# Reshaping a minibinder against a Clostridium carrier protein

The surface this binder covered ran from a helix with exposed hydrophobic side chains, across strands rich in charged residues, to a loop and a short helical turn. It belonged to a putative Se/S carrier protein-like domain-containing protein from Clostridium. The 76-residue minibinder met it with its second and third helices.

Target sequence: MNSFNDRNFIVIIASSNRGAFLYKKLIELGVNVEIMATPCRLSKGCTRSIKCSREQFDIIKEQAQKYNITINGIYERIIENKKYKYVKVE

Starting binder: NPLEKKLRKIARKIIRKAVKALRRFLKSKKLSEQKKRLLIYPFKEAMEEYIKKNFPEVYDDDIMDYIDDKFSELYN

Predicted starting complex, target first:
């Protein structure tokens, strides 16, 4: 059985506009990530995060570097007691 | 707080209905995964802004996670 593609990681982008731009570029390249609002508990202000799998880290970092987009951290999103908990991995 | 609990239930129902309607629309279009992601994102942001404007009492990480969960069902 092929399980759901496991997009349990979020890559925090320093600004909302840069996050949306990076998301669009990744989708145009066929890197099928998701985008979400960065949880307020992880960032001050309104920022965006790229939700992805671990296999997608390298291409995301490569594209962010190409466009001079700052990554503020990468977190694993886990479910604990029916709520999300975020654990920093980078 | 009973009002906050009621507002949260209403907001969640609105989110579910919006996602259900969007799913039917996407099925009628037979889009690639790439095109679906580009199309879904603006609706997801519009829902986030709608909740922020109309349900400020419950605009928190919990409702935002709920939006993300429900919209993520569309990507399959």
């Amino acid at each position: 059985m092929n399980s759901f593609n496991d997009r349990n990681f979020i890559v925090i982008i320093a600004s909302s506009n840069r996050g949306a731009f990076l998301y669009k570029k990744l989708i145009e390249l066929g890197v099928n990530v998701e985008i979400m609002a960065t949880p307020c508990r992880l960032s001050k202000g309104c920022t965006r995060s790229i939700k992805c799998s671990r296999e997608q880290f390298d291409i995301i970092k490569e594209q962010a570097q190409k466009y001079n987009i700052t990554i503020n951290g990468i977190y694993e999103r886990i479910i604990e007691n029916k709520k999300y908990k975020y654990v920093k991995v980078e | 707080n009973p009002l906050e609990k009621k507002l949260r239930k209403i907001a969640r129902k609105i989110i579910r209905k919006a996602v259900k309607a969007l799913r039917r629309f996407l099925k009628s279009k037979k889009l690639s995964e790439q095109k679906k992601r580009l199309l879904i994102y603006p609706f997801k942001e519009a829902m986030e802004e709608y909740i922020k404007k109309n349900f400020p009492e419950v605009y928190d990480d919990d409702i935002m996670d709920y939006i993300d969960d429900k919209f993520s069902e569309l990507y399959n």

All structures and outcomes here were computed, and none was measured in the lab. Each step altered the binder in the current lead, the best design up to that point, and was compared with it.

## Step 1: Tryptophan in place of Glu33

Glu33, on the binder's second helix, only grazed the target's Asn32. The predicted verdict on tryptophan was an improvement, and it became the current lead. The ring lay against the target's Ile27, Gly30 and Asn32, probably covering surface that glutamate had left open.

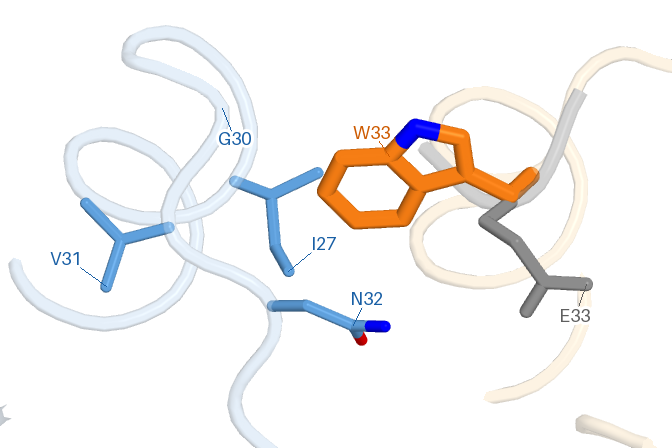
Tryptophan (orange) in place of Glu33 (gray), with the target's Ile27, Gly30 and Asn32 in blue. Here and below, any dashes link polar atoms that lie close in one sampled model; a bond that most other predictions lack is treated as absent in the text.

## Step 2: Phenylalanine in place of Leu38

Leu38, along the same helix, rested on the target's Lys24 and Ile27. With phenylalanine, the modelled association improved, and the replacement was kept. The partners stayed the same, so the larger ring may simply have fitted them better. Farther away, the binder's Tyr75 gained contacts with the target's Tyr23 and Asn32.

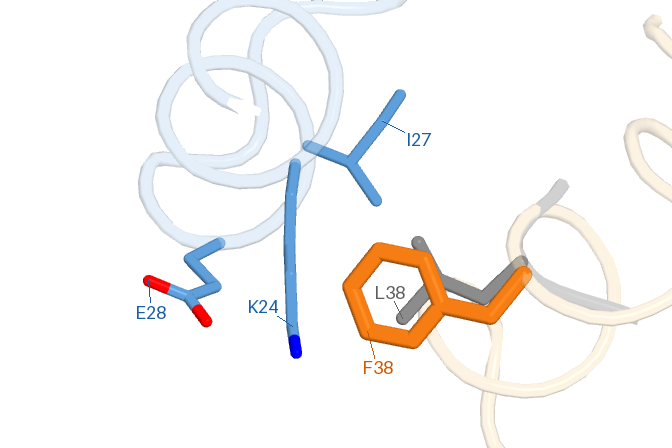
Phenylalanine in place of Leu38, with the target's Lys24, Ile27 and Glu28.

## Step 3: Serine in place of Arg37, tyrosine in place of Lys44

On the second helix, Arg37 touched the target's Ile27 and hydrogen-bonded to its Asn32 and, through backbone, Tyr23. Lys44 bonded to the target's Ile35 backbone. Carrying both replacements, the predicted complex appeared far less stable than the current lead. No reliable pose emerged, and either change could have been responsible.

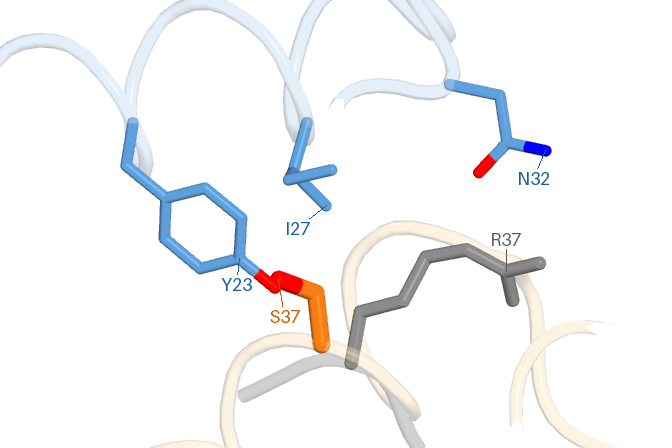
Serine in place of Arg37, overlaid on the earlier pose, with the target's Tyr23, Ile27 and Asn32.

## Step 4: Arginine in place of Phe38, threonine in place of Asp68

Phe38 lay on the target's Lys24 and Ile27. Asp68, on the third helix, touched the target's Met36 and formed salt bridges with its Lys51 and Arg77. Against the current lead, predicted binding was far weaker, with no dependable placement. The pair removed both a ring and an acid, so their effects could not be separated.

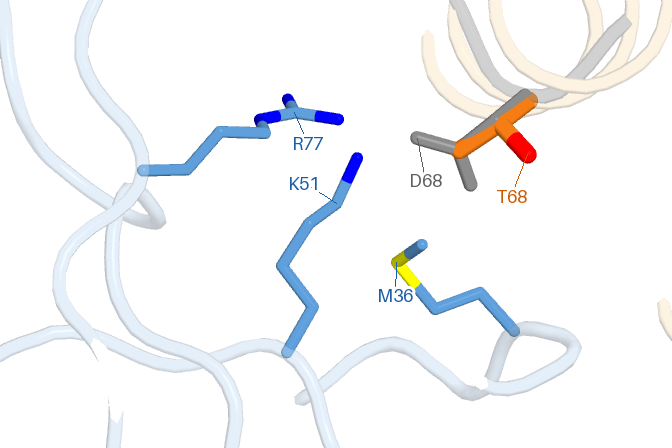
Threonine in place of Asp68, overlaid on the earlier pose, with the target's Met36, Lys51 and Arg77.

## Step 5: Lysine in place of Gln34

Gln34, on the second helix, leaned on the target's Ile27. Lysine severely compromised predicted affinity. It kept that contact and added a hydrogen bond to the target's Glu28 backbone, while the binder's Tyr75 lost its hold on the target's Tyr23 and Asn32. The local contacts did not explain so large a drop.

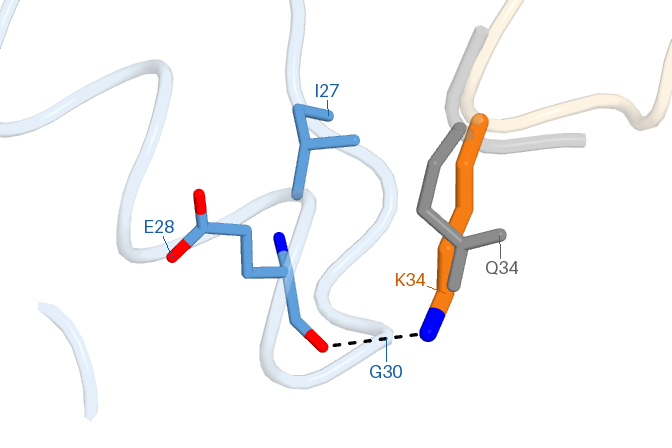
Lysine in place of Gln34, with the target's Ile27, Glu28 and Gly30.

## Step 6: Isoleucine in place of Arg37

Arg37, which met the target's Tyr23, Ile27 and Asn32, was now replaced alone. With isoleucine, modelled binding fell sharply and the pose became uncertain. A branched hydrocarbon presumably could not stand in for a long side chain with a charged, hydrogen-bonding tip.

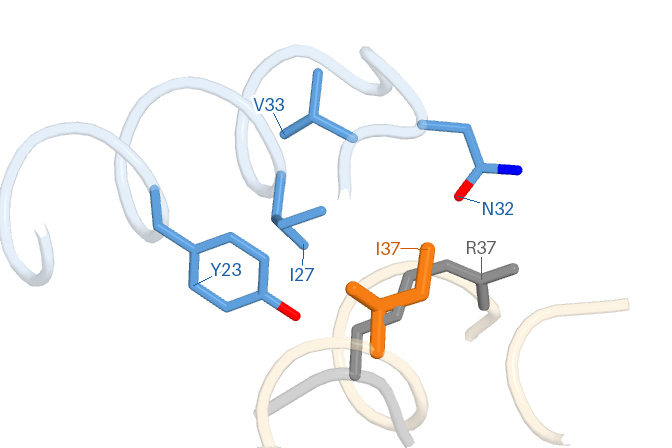
Isoleucine in place of Arg37, overlaid on the earlier pose, with the target's Tyr23, Ile27 and Asn32.

## Step 7: Histidine in place of Arg37

Histidine took the same spot beside the target's Ile27 and Asn32. The computed result was a major setback, again without a trustworthy pose. Histidine can form hydrogen bonds, but it is shorter and mostly neutral, suggesting that reach or charge mattered too.

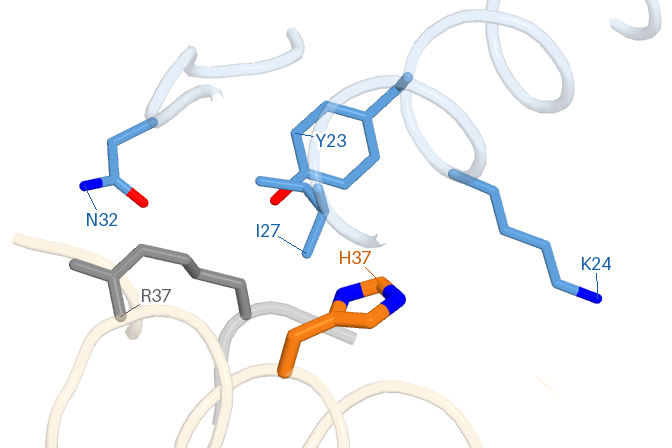
Histidine in place of Arg37, with the target's Tyr23, Ile27 and Asn32.

## Step 8: Glycine in place of Asp69

Asp69, on the third helix, sat against the target's Tyr84 and hydrogen-bonded to it. With glycine, the predicted association deteriorated. The position made no lasting contact, and the binder's Tyr75 slipped off the target's Tyr23 and Asn32. Glycine may also have loosened the helix.

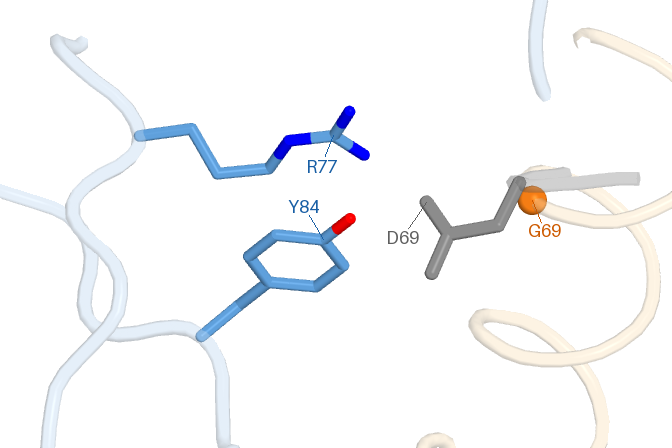
Glycine in place of Asp69, with the target's Arg77 and Tyr84.

## Step 9: Glutamate in place of Phe38, phenylalanine in place of Asp65

Phe38 covered the target's Lys24 and Ile27, while Asp65, on the third helix, paired with its Arg41 and touched its Tyr84. Carrying these replacements, the modelled complex looked much less stable than the current lead and had no convincing pose. A charge facing Ile27 or the loss of Arg41's partner could each have contributed.

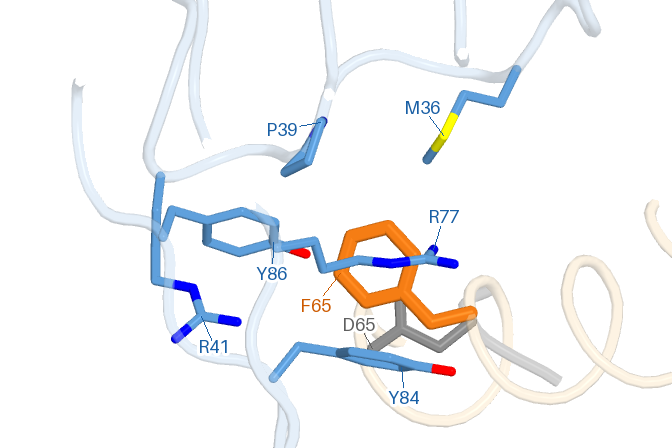
Phenylalanine in place of Asp65, with the target's Arg41, Tyr84 and Tyr86.

## Step 10: Alanine in place of Leu39, glutamate in place of Asp65

Leu39, on the second helix, had no consistent target contact, whereas Asp65 engaged the target's Arg41 and Tyr84. Predicted binding was stronger than the current lead's, and both replacements were carried forward.

Ala39 also stayed clear of the target. Glu65 kept both partners and added a hydrogen bond to the target's Tyr86, plausibly through its extra length. Elsewhere, the binder's Glu48 gained a salt bridge to the target's Arg48, and some hydrogen bonds were lost. Neither replacement was tested alone, so the credit belonged to the pair.

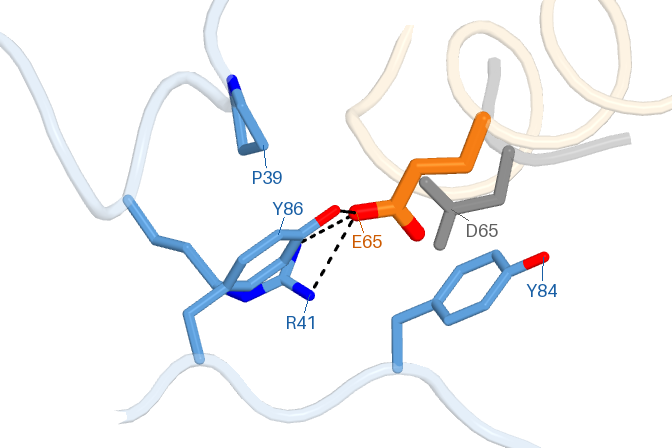
Glutamate in place of Asp65, with the target's Arg41, Tyr84 and Tyr86.

## Step 11: Glutamate in place of Gln34

Gln34 now both touched the target's Ile27 and hydrogen-bonded to its backbone. Glutamate reduced predicted affinity. It lost that bond, having no amide hydrogen to donate, and sat near the target's like-charged Glu28. Since lysine had also fared poorly, a neutral amide seemed the better fit.

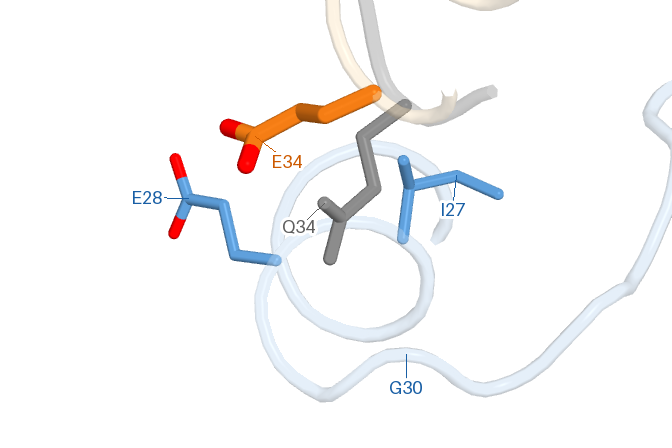
Glutamate in place of Gln34, with the target's Ile27 and Glu28.

## Step 12: Lysine in place of Arg37

Arg37 touched the target's Ile27 and bonded to its Asn32, close to its like-charged Arg7. With lysine, modelled binding held about steady, and the current lead kept arginine. Lysine gave up the Ile27 contact but retained the Asn32 bond and added one to the target's Val33 backbone. A long, positively charged hydrogen-bond donor appeared to be what this position needed.

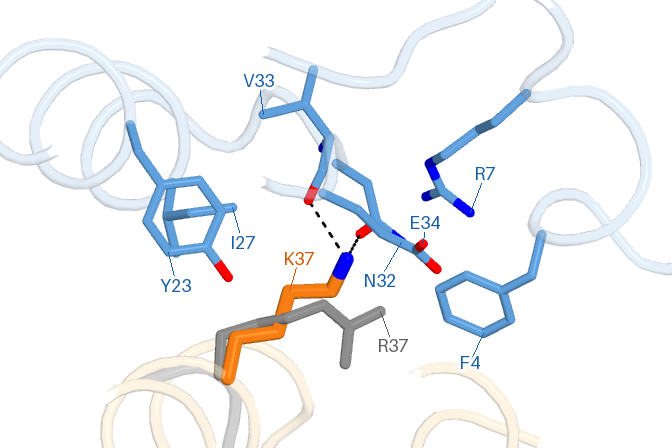
Lysine in place of Arg37, with the target's Arg7, Ile27, Asn32 and Val33.

## Step 13: Methionine in place of Glu65

Glu65 engaged the target's Arg41, Tyr84 and Tyr86. Methionine was a predicted setback. Only the packing against Tyr84 survived, which suggested that the acid's salt bridge and hydrogen bond mattered beyond its length.

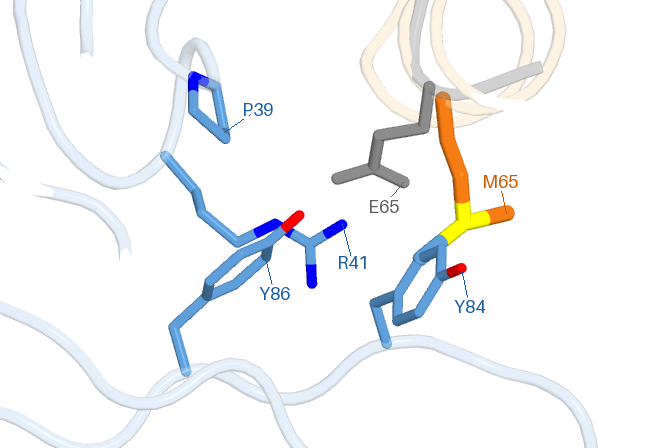
Methionine in place of Glu65, with the target's Arg41, Tyr84 and Tyr86.

## Step 14: Alanine in place of Asp68

Asp68 bridged the target's Lys51 and Arg77, next to its Met36 and like-charged Glu34. With alanine, the computed association deteriorated badly, leaving no credible pose. The two salt bridges probably outweighed any repulsion, and their loss alone might have accounted for step 4.

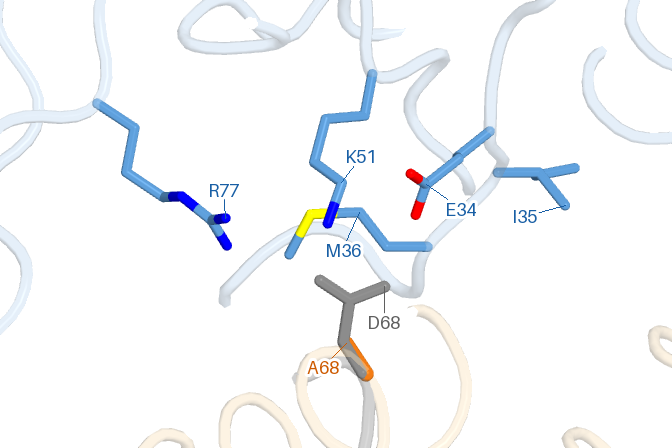
Alanine in place of Asp68, overlaid on the earlier pose, with the target's Met36, Lys51 and Arg77.

## Step 15: Tyrosine in place of Asp61

Asp61, on the third helix, nestled against the target's Pro39 and Cys40, bonded to the backbone of its Cys40 and Arg41, and paired with Arg41's charge. Carrying tyrosine, the predicted complex appeared far less stable than the current lead, and its arrangement was unresolved. A bulky neutral ring probably could not mimic a small acid at this helical turn.

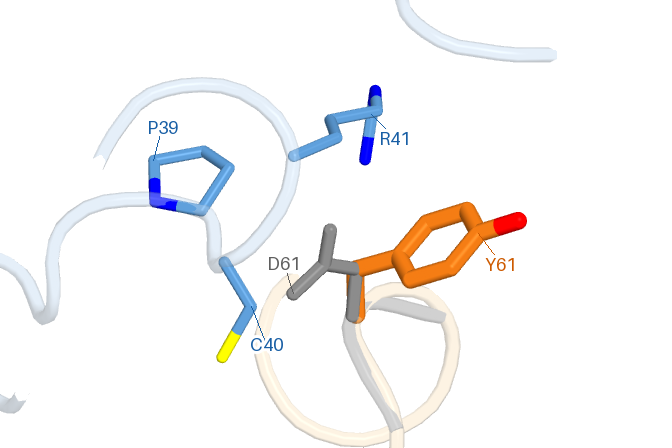
Tyrosine in place of Asp61, overlaid on the earlier pose, with the target's Pro39, Cys40 and Arg41.

## Step 16: Lysine in place of Glu48

The binder's Glu48, on the second helix, formed a salt bridge with the target's Arg48. Against the current lead, lysine was predicted to bind more weakly. It only brushed the target's Met36 and Ala37, and the binder's Asp68 lost both its salt bridges. Removing the acid seemed to disturb the wider charge network.

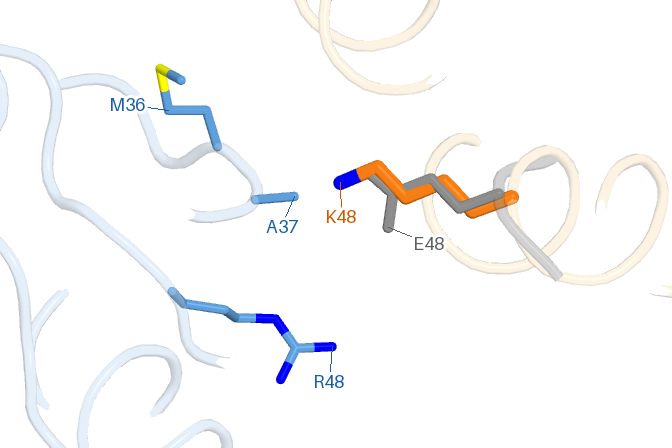
Lysine in place of Glu48, with the target's Met36, Ala37 and Arg48.

## Step 17: Valine in place of Glu48, lysine in place of Ser72

The binder's Glu48 paired with the target's Arg48, and Ser72, on the third helix, hydrogen-bonded to the target's Glu34 and Lys51. Together the replacements greatly lowered predicted affinity. Val48 hardly reached the target, while Lys72 sat near its positive Lys51 and Arg77. The binder's Glu65 and Asp68 each lost a salt bridge. Lost attraction and new repulsion may both have contributed.

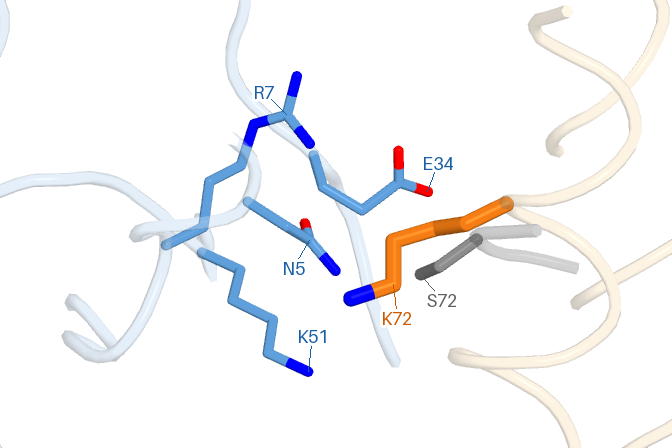
Lysine in place of Ser72, with the target's Glu34 and Lys51.

## The final design

The best design came from step 10 and carried Trp33, Phe38, Ala39 and Glu65. It was predicted to bind far better than the starting binder, with a confidently modelled interface.

Final binder: NPLEKKLRKIARKIIRKAVKALRRFLKSKKLSWQKKRFAIYPFKEAMEEYIKKNFPEVYDDDIMEYIDDKFSELYN

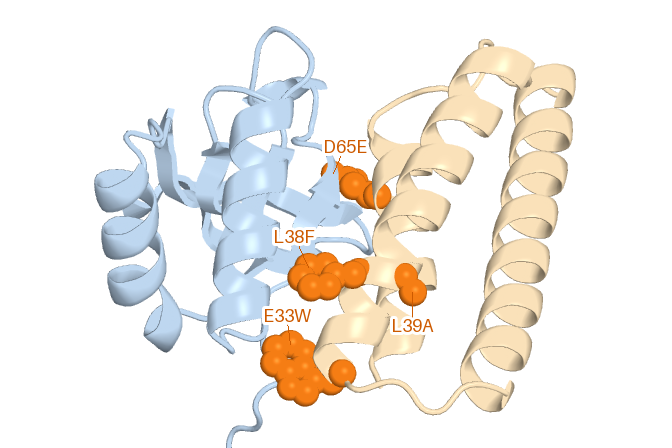
The final complex, with the target pale blue, the binder pale orange and side chains that differ from the start as orange spheres.

## What this target wants from a binder

Around the target's Ile27, the predictions favor aromatic rings at binder positions 33 and 38, neutral glutamine at 34, and arginine or lysine at 37 to reach the target's Asn32.

Across the basic part of the surface, they favor acids: binder Glu48 for the target's Arg48, Asp61 and Glu65 for its Arg41, and Asp68 for its Lys51 and Arg77. The binder's Asp69 seems worth keeping against the target's Tyr84. The evidence for Lys44 and Ser72 is less direct, since they changed only in pairs.

The predictions argue against a charge at binder position 34, shorter uncharged side chains at 37, a bulky ring at 61, glycine at 69, and neutralizing or reversing the acids that face the target's basic residues.